# Recognition of a helical surface on a signal recognition particle protein by a nanobody

A protein surface that mixes charged and nonpolar groups poses a double problem. A binder must cover the hydrocarbon closely while compensating each charge for the water it displaces. The site in this case, where helices displayed acidic, basic and aromatic side chains together, belonged to a signal recognition particle protein from Hyphomicrobiales, possibly a single domain of it.

Target sequence: MADTNYDLAESLGNLIAAEEFCDLSYNQDAIASFIEQKVPADDLEFVNSLDTDILYASDQLSEMSGSRKTAFCTQIKRTAKHYGFSK

Starting nanobody: QVQLVESGGGSVQPGESLRLSCQASGRLSSLNAVAWYRQAPGKQRELVARITSLGRTIYGDSAWGRFTISRDNTRNTVYLQMTSLNVEDTAVYYCNGKRPDPEYIDDFDSYWGRGTQVTVSS

Predicted complex (target, then binder):
Amino acid sequence: MADTNYDLAESLGNLIAAEEFCDLSYNQDAIASFIEQKVPADDLEFVNSLDTDILYASDQLSEMSGSRKTAFCTQIKRTAKHYGFSK
Amino acid sequence: QVQLVESGGGSVQPGESLRLSCQASGRLSSLNAVAWYRQAPGKQRELVARITSLGRTIYGDSAWGRFTISRDNTRNTVYLQMTSLNVEDTAVYYCNGKRPDPEYIDDFDSYWGRGTQVTVSS
Repeated sequence: MADTNYDLAESLGNLIAAEEFCDLSYNQDAIASFIEQKVPADDLEFVNSLDTDILYASDQLSEMSGSRKTAFCTQIKRTAKHYGFSK
Repeated sequence: QVQLVESGGGSVQPGESLRLSCQASGRLSSLNAVAWYRQAPGKQRELVARITSLGRTIYGDSAWGRFTISRDNTRNTVYLQMTSLNVEDTAVYYCNGKRPDPEYIDDFDSYWGRGTQVTVSS
């Protein structure tokens, strides 16, 4: 029985939560393709964990400002571009 | 490179409590999540508890309601507070941490401790 990849759910959730925070606009088809490649179709726990991780990350991001936000979003932009989530 | 060292294991009687510690040699904040797993003789390794860098927790079925995982980044330590222990909790408990690649969210370095023995017997 395969375990849910909670580490991926956390990392992807952070990236998704950063979309609005960093003023980005992700390609939804690219996100879907990524999930199809990395997550078994019958792993419903991954989706639940991802949803929760997005909520937690969004709450934590709201406390970030200044140079910390700039550094964070600079890395988010590189990562999002790498996976084709953004232009 | 992060090294993880477990401590706090030992022998106790049913109903007693133990607190396990997992000390990181590098920055604990550099890990996405830290988890406790356990493996009893003849059984597969199973998740006991997981805590993310932001504090979200996930508990395995065997731990629900009895165990608490917590994370102290200032002490570079993750704790597992175990209460109401019973003989089925006898196992080697392992600390696991994963460090994400800063650019590739689907690549992780995985680190395991050597484990600490917990024995619950009359």

All structures and binding effects described here came from a predictive model, and none was measured in the laboratory. Residues are numbered sequentially along each chain, without an antibody numbering scheme.

The nanobody reached the site through its three binding loops, CDR1, CDR2 and CDR3. Each edit was made on the best design so far and compared with it, and only an improvement was carried forward.

## 1. Glu103Val

Glu103Val, in CDR3, was predicted to be tolerated. The glutamate had formed a salt bridge with target Arg78, whereas valine only grazed target Gln75, Thr79 and Tyr83. Binder Asp106 also lost its backbone hydrogen bond to Tyr83. The ion pair apparently contributed little, as is common when water competes for both charges.

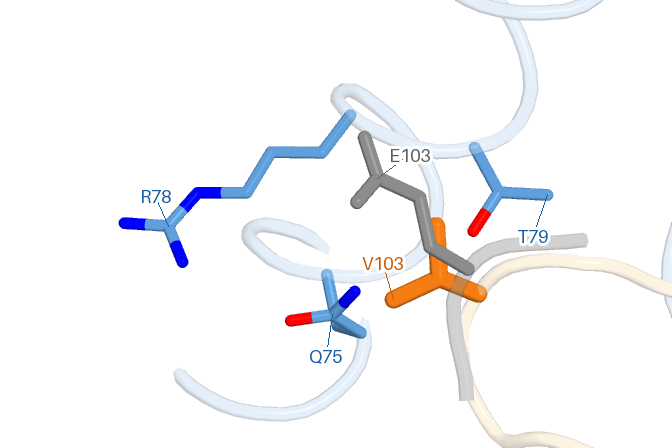
Glu103Val, with the old side chain in gray, the new one in orange, and target Gln75, Arg78 and Thr79 in blue. Throughout, dashed lines are the polar contacts of just the one model drawn; only those that persist from model to model count as bonds in the text.

## 2. Pro102Tyr

Pro102Tyr, in CDR3, left predicted binding essentially unchanged. The proline backbone had hydrogen-bonded to target Gln75, while tyrosine merely brushed Gln75 and Thr79. The backbone bond from binder Asp106 to target Tyr83 again disappeared. The large ring found no substantial surface to cover, and proline was retained.

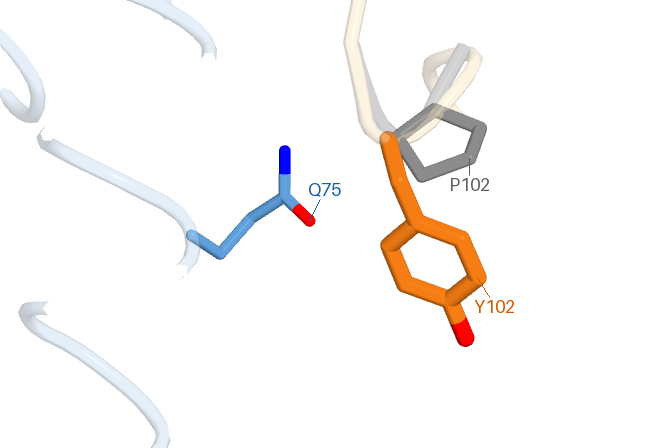
Pro102Tyr beside target Gln75.

## 3. Asp106Lys

With Asp106Lys, in CDR3, computed binding went down sharply. Aspartate had rested against target Phe34, Lys38 and Tyr83, forming a salt bridge with the lysine and hydrogen bonds with the tyrosine. The variant could not be placed reliably on the target. Charge reversal probably turned the attraction to Lys38 into repulsion.

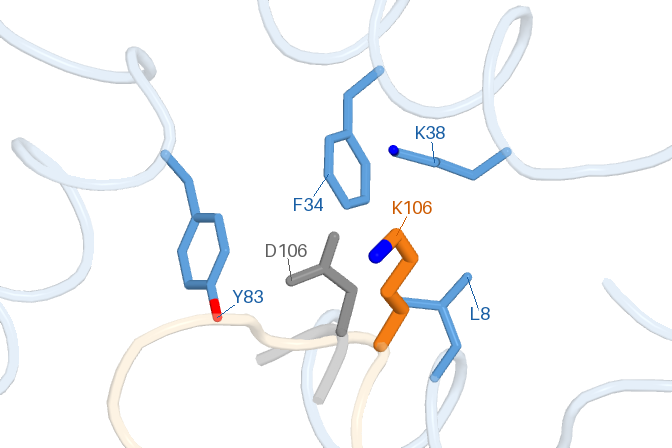
Asp106Lys with target Leu8, Phe34, Lys38 and Tyr83.

## 4. Arg50Leu

Arg50Leu, in CDR2, was predicted to be severely damaging. Arginine had formed salt bridges with target Asp7 and Glu10, lain against Tyr6 and hydrogen-bonded to its backbone. No dependable binding arrangement emerged with leucine. A guanidinium group can share its charge and hydrogen-bond donors among neighboring acceptors, a role that hydrocarbon presumably could not fill.

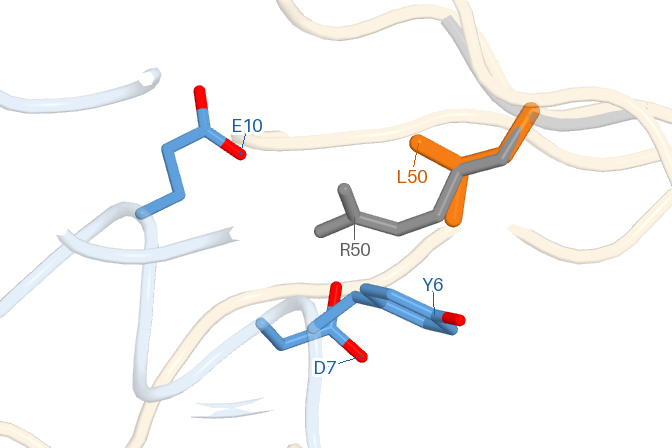
Arg50Leu, with the variant laid onto the earlier design's pose, near target Tyr6, Asp7 and Glu10.

## 5. Ile105Ser

Predicted binding was about the same after Ile105Ser, in CDR3. Isoleucine had nestled among target Ser11, Leu12, Phe34 and Tyr83, with a backbone hydrogen bond to Tyr83. Serine instead made a backbone bond to target His82.

The interface rearranged more widely. Binder Asn32, Gly55 and Tyr104 gained hydrogen bonds to target Asp7, Tyr56 and His82, respectively, while binder Leu54, Pro102 and Asp106 lost contacts. The new bonds may have offset the lost packing, but isoleucine stayed.

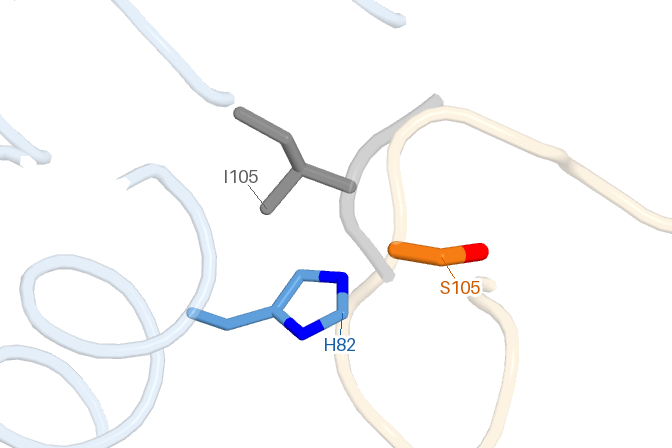
Ile105Ser near target His82, with the old binder laid onto the new pose.

## 6. Ile105Thr

Ile105Thr was expected to reduce affinity greatly. The isoleucine's fit against target Leu12, Phe34 and Tyr83 gave way to a complex of uncertain geometry. Threonine is shorter and more polar, but so is the tolerated serine, and the contacts did not explain the difference between them.

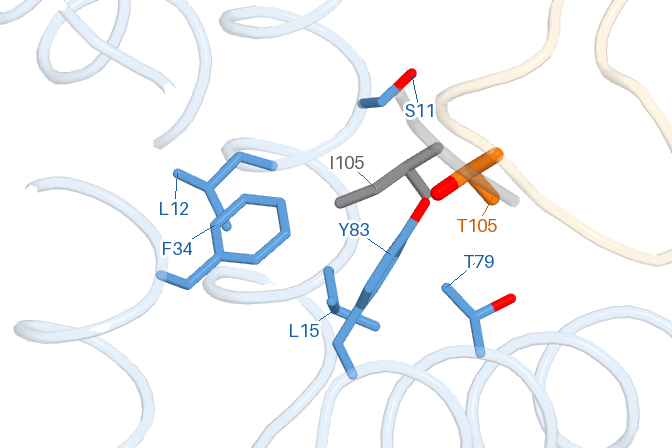
Ile105Thr among target Ser11, Leu12, Leu15, Phe34, Thr79 and Tyr83.

## 7. Asn32Ile

Asn32Ile, in CDR1, was predicted to be advantageous. Asparagine had touched target Glu10 and hydrogen-bonded to Ser11, whereas isoleucine packed against both. Ser11 also gained a backbone hydrogen bond from binder Ile105 and contact with binder Phe108, although binder Asp106 lost its contact with target Phe34 and its backbone bond to Tyr83.

A closer fit around Ser11, which still had a polar partner, plausibly outweighed the losses. This variant became the best design so far.

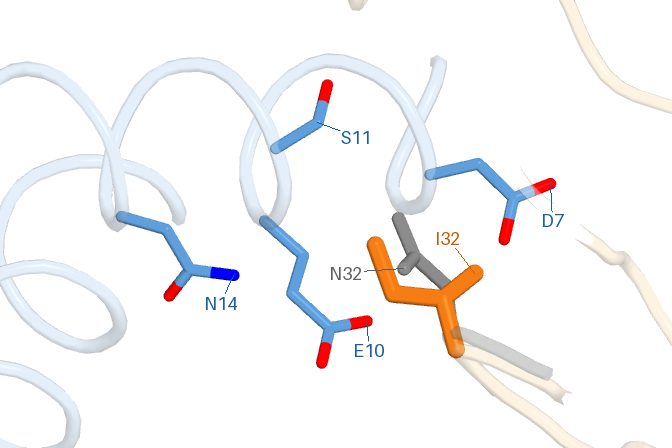
Asn32Ile with target Asp7, Glu10, Ser11 and Asn14.

## 8. Ile105Val

Predicted affinity was lower with Ile105Val. Valine preserved the backbone hydrogen bonds to target Ser11 and Tyr83 and most of the packing, but touched Leu15 in place of Leu12. Binder Tyr104 and Asp106 gained contacts, while binder Arg56 lost its packing against target Ser49. Being one carbon smaller, valine may have filled the nonpolar hollow less completely.

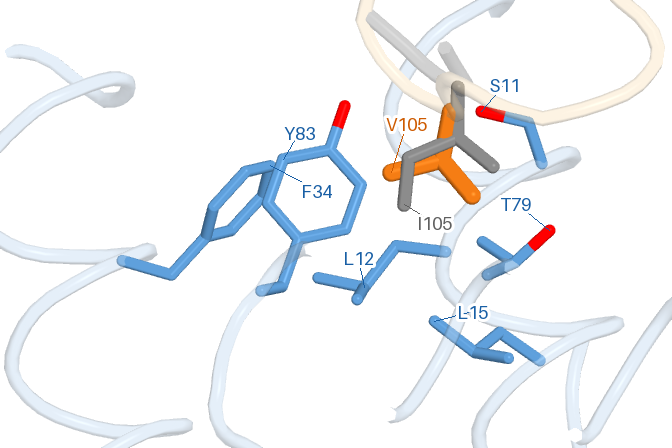
Ile105Val among target Ser11, Leu12, Leu15, Phe34, Thr79 and Tyr83.

## 9. Leu54Tyr

Leu54Tyr, in CDR2, made no appreciable difference to computed binding. Leucine had lain across target Tyr56, Ala57 and Gln60, and tyrosine kept the contacts with Ala57 and Gln60. The position appeared to have room for an aromatic ring without rewarding it, and leucine remained.

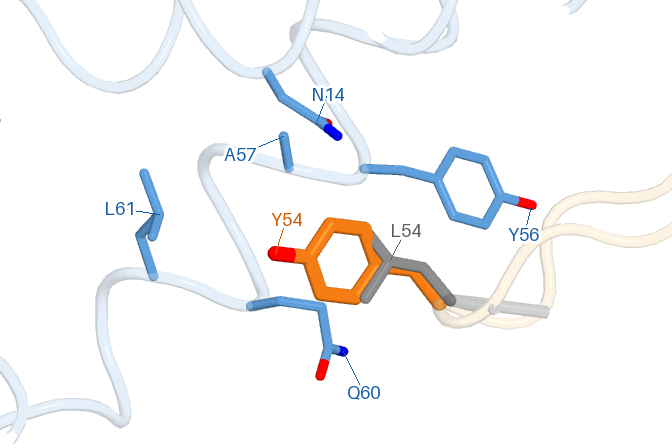
Leu54Tyr with target Asn14, Tyr56, Ala57, Gln60 and Leu61.

## 10. Pro102Leu

Pro102Leu reduced predicted binding. The backbone hydrogen bond to target Gln75 vanished, and leucine made only glancing contact with Gln75 and Thr79. Proline's ring may have helped to shape the loop. Tyrosine, however, had lost the same ring and bond without penalty in the starting design, so this was at most a partial explanation.

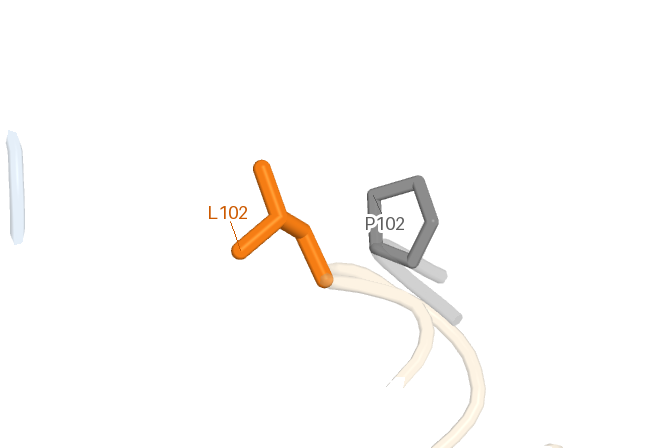
Pro102Leu, with no target residue close enough to be drawn.

## 11. Phe108Leu

Computed binding went down steeply with Phe108Leu, in CDR3. The phenyl ring had covered target Asp7, Leu8 and Ser11, but leucine held no lasting contact. Binder Ile105 lost its backbone hydrogen bond to Ser11, and new contacts from binder Pro102 and Ile105 did not compensate. Hydrophobicity alone seemed insufficient without the reach and flat face of the ring.

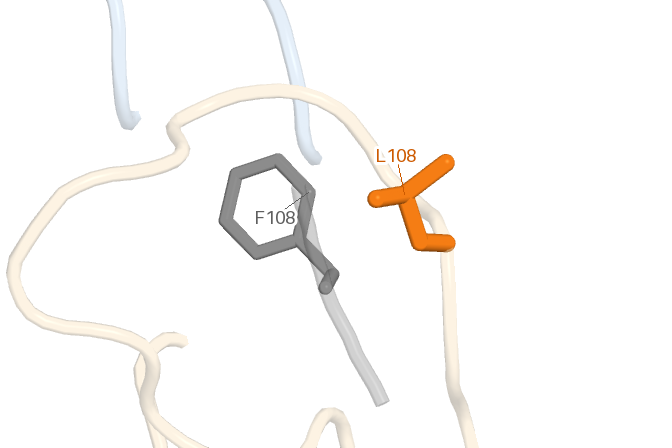
Phe108Leu, with the old binder laid onto the new pose and no target residue close enough to be drawn.

## 12. Ile105Asn

Ile105Asn was predicted to be highly damaging. Isoleucine had combined packing against target Leu12 and Phe34 with backbone bonds to Ser11 and Tyr83, whereas the variant settled into no convincing position. An amide is costly to bury among nonpolar groups, and asparagine perhaps could not reach the alternative arrangement seen with serine.

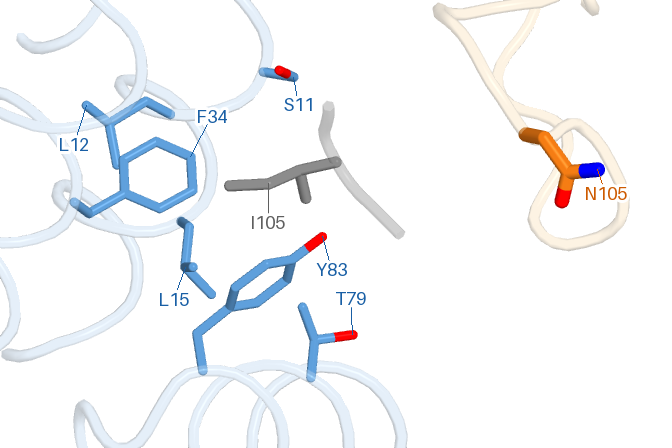
Ile105Asn, with the variant laid onto the earlier design's pose, among target Ser11, Leu12, Leu15, Phe34, Thr79 and Tyr83.

## 13. Lys98Leu

Predicted affinity was far lower after Lys98Leu, in CDR3. Lysine had lain against target Asp7 and formed a salt bridge with it, and without it the binder's placement became uncertain. Together with Arg50Leu, this suggested that the acidic patch needed positive partners from both CDR2 and CDR3.

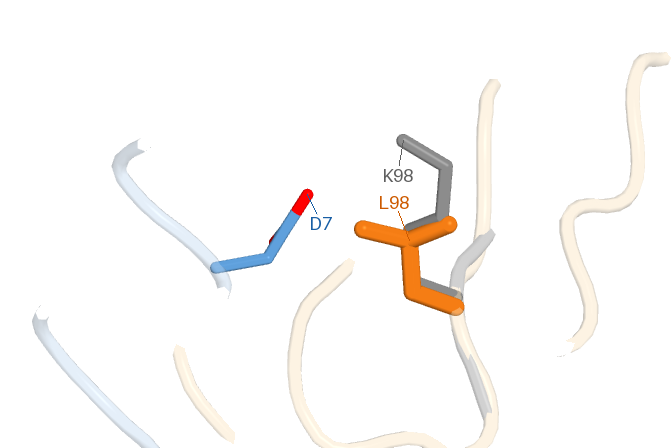
Lys98Leu beside target Asp7.

## 14. Ile32Lys

Ile32Lys, in CDR1, was expected to reduce affinity. Isoleucine's packing against target Glu10 and Ser11 dwindled to a faint touch on Glu10, with no salt bridge. Binder Ile105 lost its backbone bond to Ser11, and binder Arg56 its packing against target Ser49. Even beside an acidic residue, shape seemed to matter more here than opposite charge.

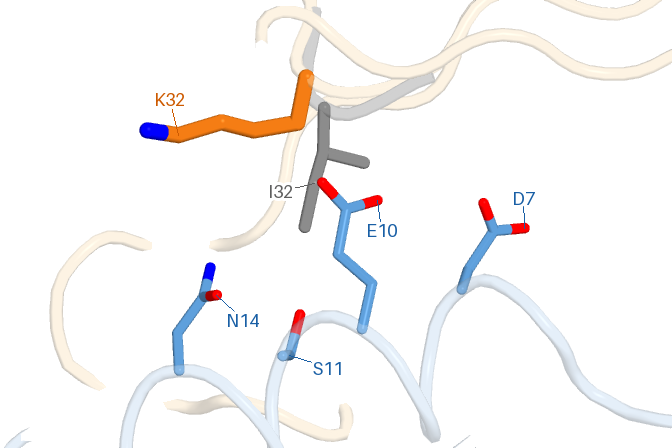
Ile32Lys with target Asp7, Glu10, Ser11 and Asn14.

## 15. Phe108Tyr

With Phe108Tyr, predicted binding was reduced. Tyrosine hydrogen-bonded to target Ser11 and to the backbone of Asp7 and Leu8, but of the phenylalanine's packing it retained only that against Asp7. Binder Ile105 also lost its backbone bond to Ser11. The new bonds probably failed to repay the disturbed fit and the cost of stripping water from the hydroxyl.

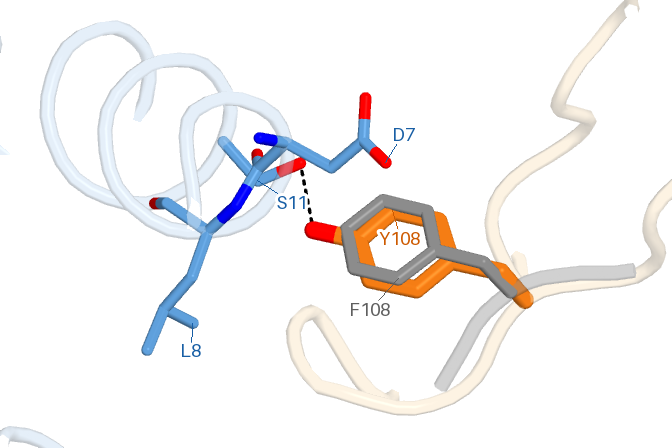
Phe108Tyr with target Asp7, Leu8 and Ser11.

## 16. Pro102Thr

Computed binding went down with Pro102Thr. The residue's backbone hydrogen bond moved from target Gln75 to Thr79. That exchange did not by itself explain the loss, although it might have reflected a less favorable loop shape.

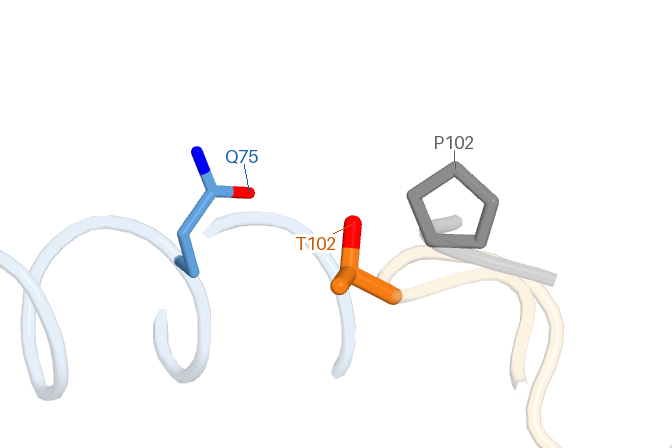
Pro102Thr beside target Gln75.

## 17. Leu54Met

Leu54Met was predicted to be tolerated. Methionine lay against target Tyr56, Ala57 and Gln60, just as leucine had. Taken with the tyrosine result, this suggested that the patch accepted various sizable, largely nonpolar side chains. The edit was not carried forward.

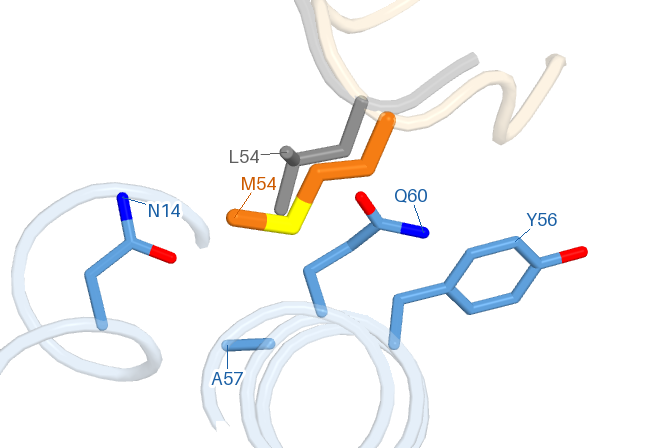
Leu54Met with target Asn14, Tyr56, Ala57 and Gln60.

## 18. Pro100His

Pro100His, in CDR3, was expected to enhance affinity greatly. Proline had made no persistent contact, whereas histidine reached target Ser11 and packed against it. Further along the loop, binder Pro102 gained packing against target Gln75 and a backbone hydrogen bond to Thr79, and binder Glu103 came to rest against target His82.

The benefit may have come from the imidazole's own contact, from a loop freed of a proline constraint, or from both. This variant, which also carried Ile32, became the best design so far.

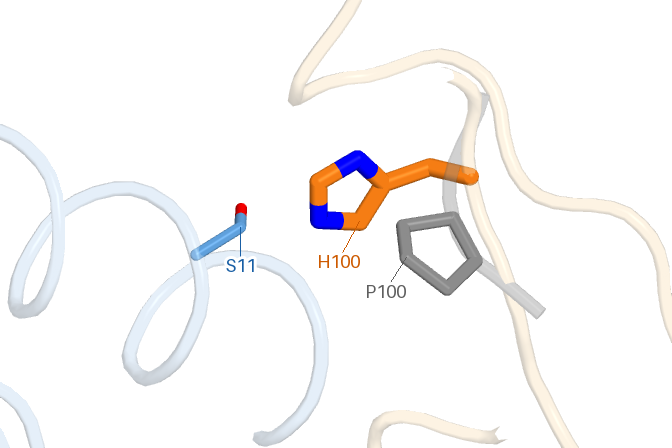
Pro100His beside target Ser11.

## 19. Phe108Tyr

Phe108Tyr, now made alongside binder His100, was predicted to be severely damaging. Tyrosine again hydrogen-bonded to the backbone of target Asp7 and Leu8 while giving up packing against Leu8 and Ser11. This time His100 gained the hydrogen bond to Ser11. Binder Ile105 lost its bond to that serine and its contact with target Leu15, and binder Ile32 parted from target Glu10. The more crowded surroundings of Ser11 may have left less room for a hydroxyl.

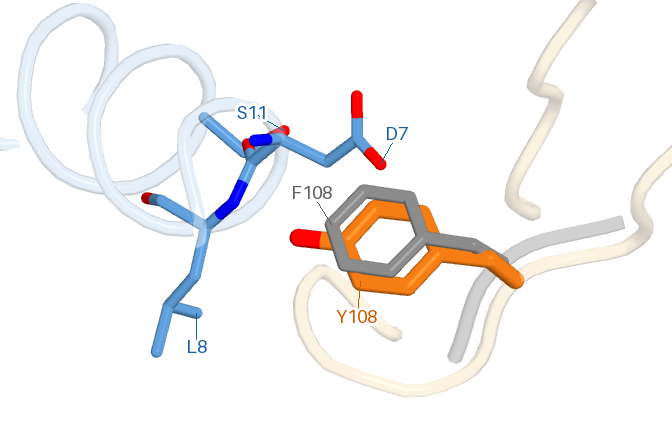
Phe108Tyr with target Asp7, Leu8 and Ser11.

## The resulting design

The best design overall was Asn32Ile+Pro100His, from trial 18. Its predicted binding was much improved over that of the starting nanobody, and its interface was modelled with confidence.

Final sequence: QVQLVESGGGSVQPGESLRLSCQASGRLSSLIAVAWYRQAPGKQRELVARITSLGRTIYGDSAWGRFTISRDNTRNTVYLQMTSLNVEDTAVYYCNGKRHDPEYIDDFDSYWGRGTQVTVSS

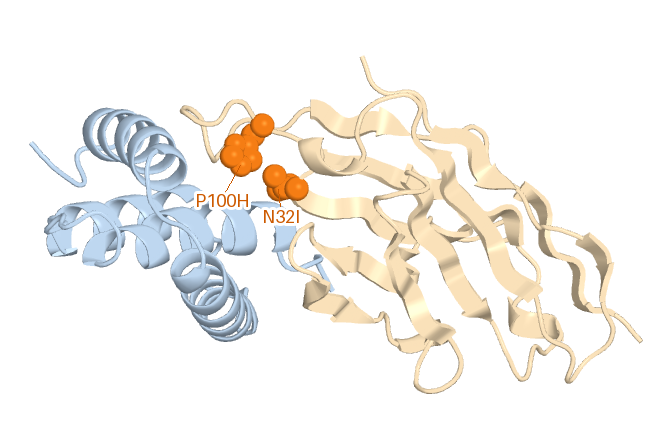
The whole final complex, with the target in pale blue, the binder in pale orange and the side chains that differ from the start as orange spheres.

## What this target wants from a binder

The predictions favored close packing around target Ser11, flanked by matched charges. Binder Arg50 and Lys98 supplied positive charge to the acidic patch of target Asp7 and Glu10, and binder Asp106 supplied negative charge to target Lys38. Around Ser11, the preferred binder residues were a branched hydrocarbon at 32, histidine at 100 and an unsubstituted phenyl ring at 108. Isoleucine at 105 suited the hollow lined by target Leu12, Leu15, Phe34 and Tyr83.

Binder positions 54 and 103 were more permissive among the few residues tried. Proline remained the safest choice at 102, although tyrosine was tolerated in the starting design.

The predictions argued against removing the charges at binder positions 50 and 98, reversing the one at 106, placing lysine at 32, and replacing or hydroxylating the ring at 108. Smaller or polar residues at 105 were also disfavored, apart from serine in a rearranged interface. Added hydrogen bonds brought no predicted gain when they came at the expense of close packing.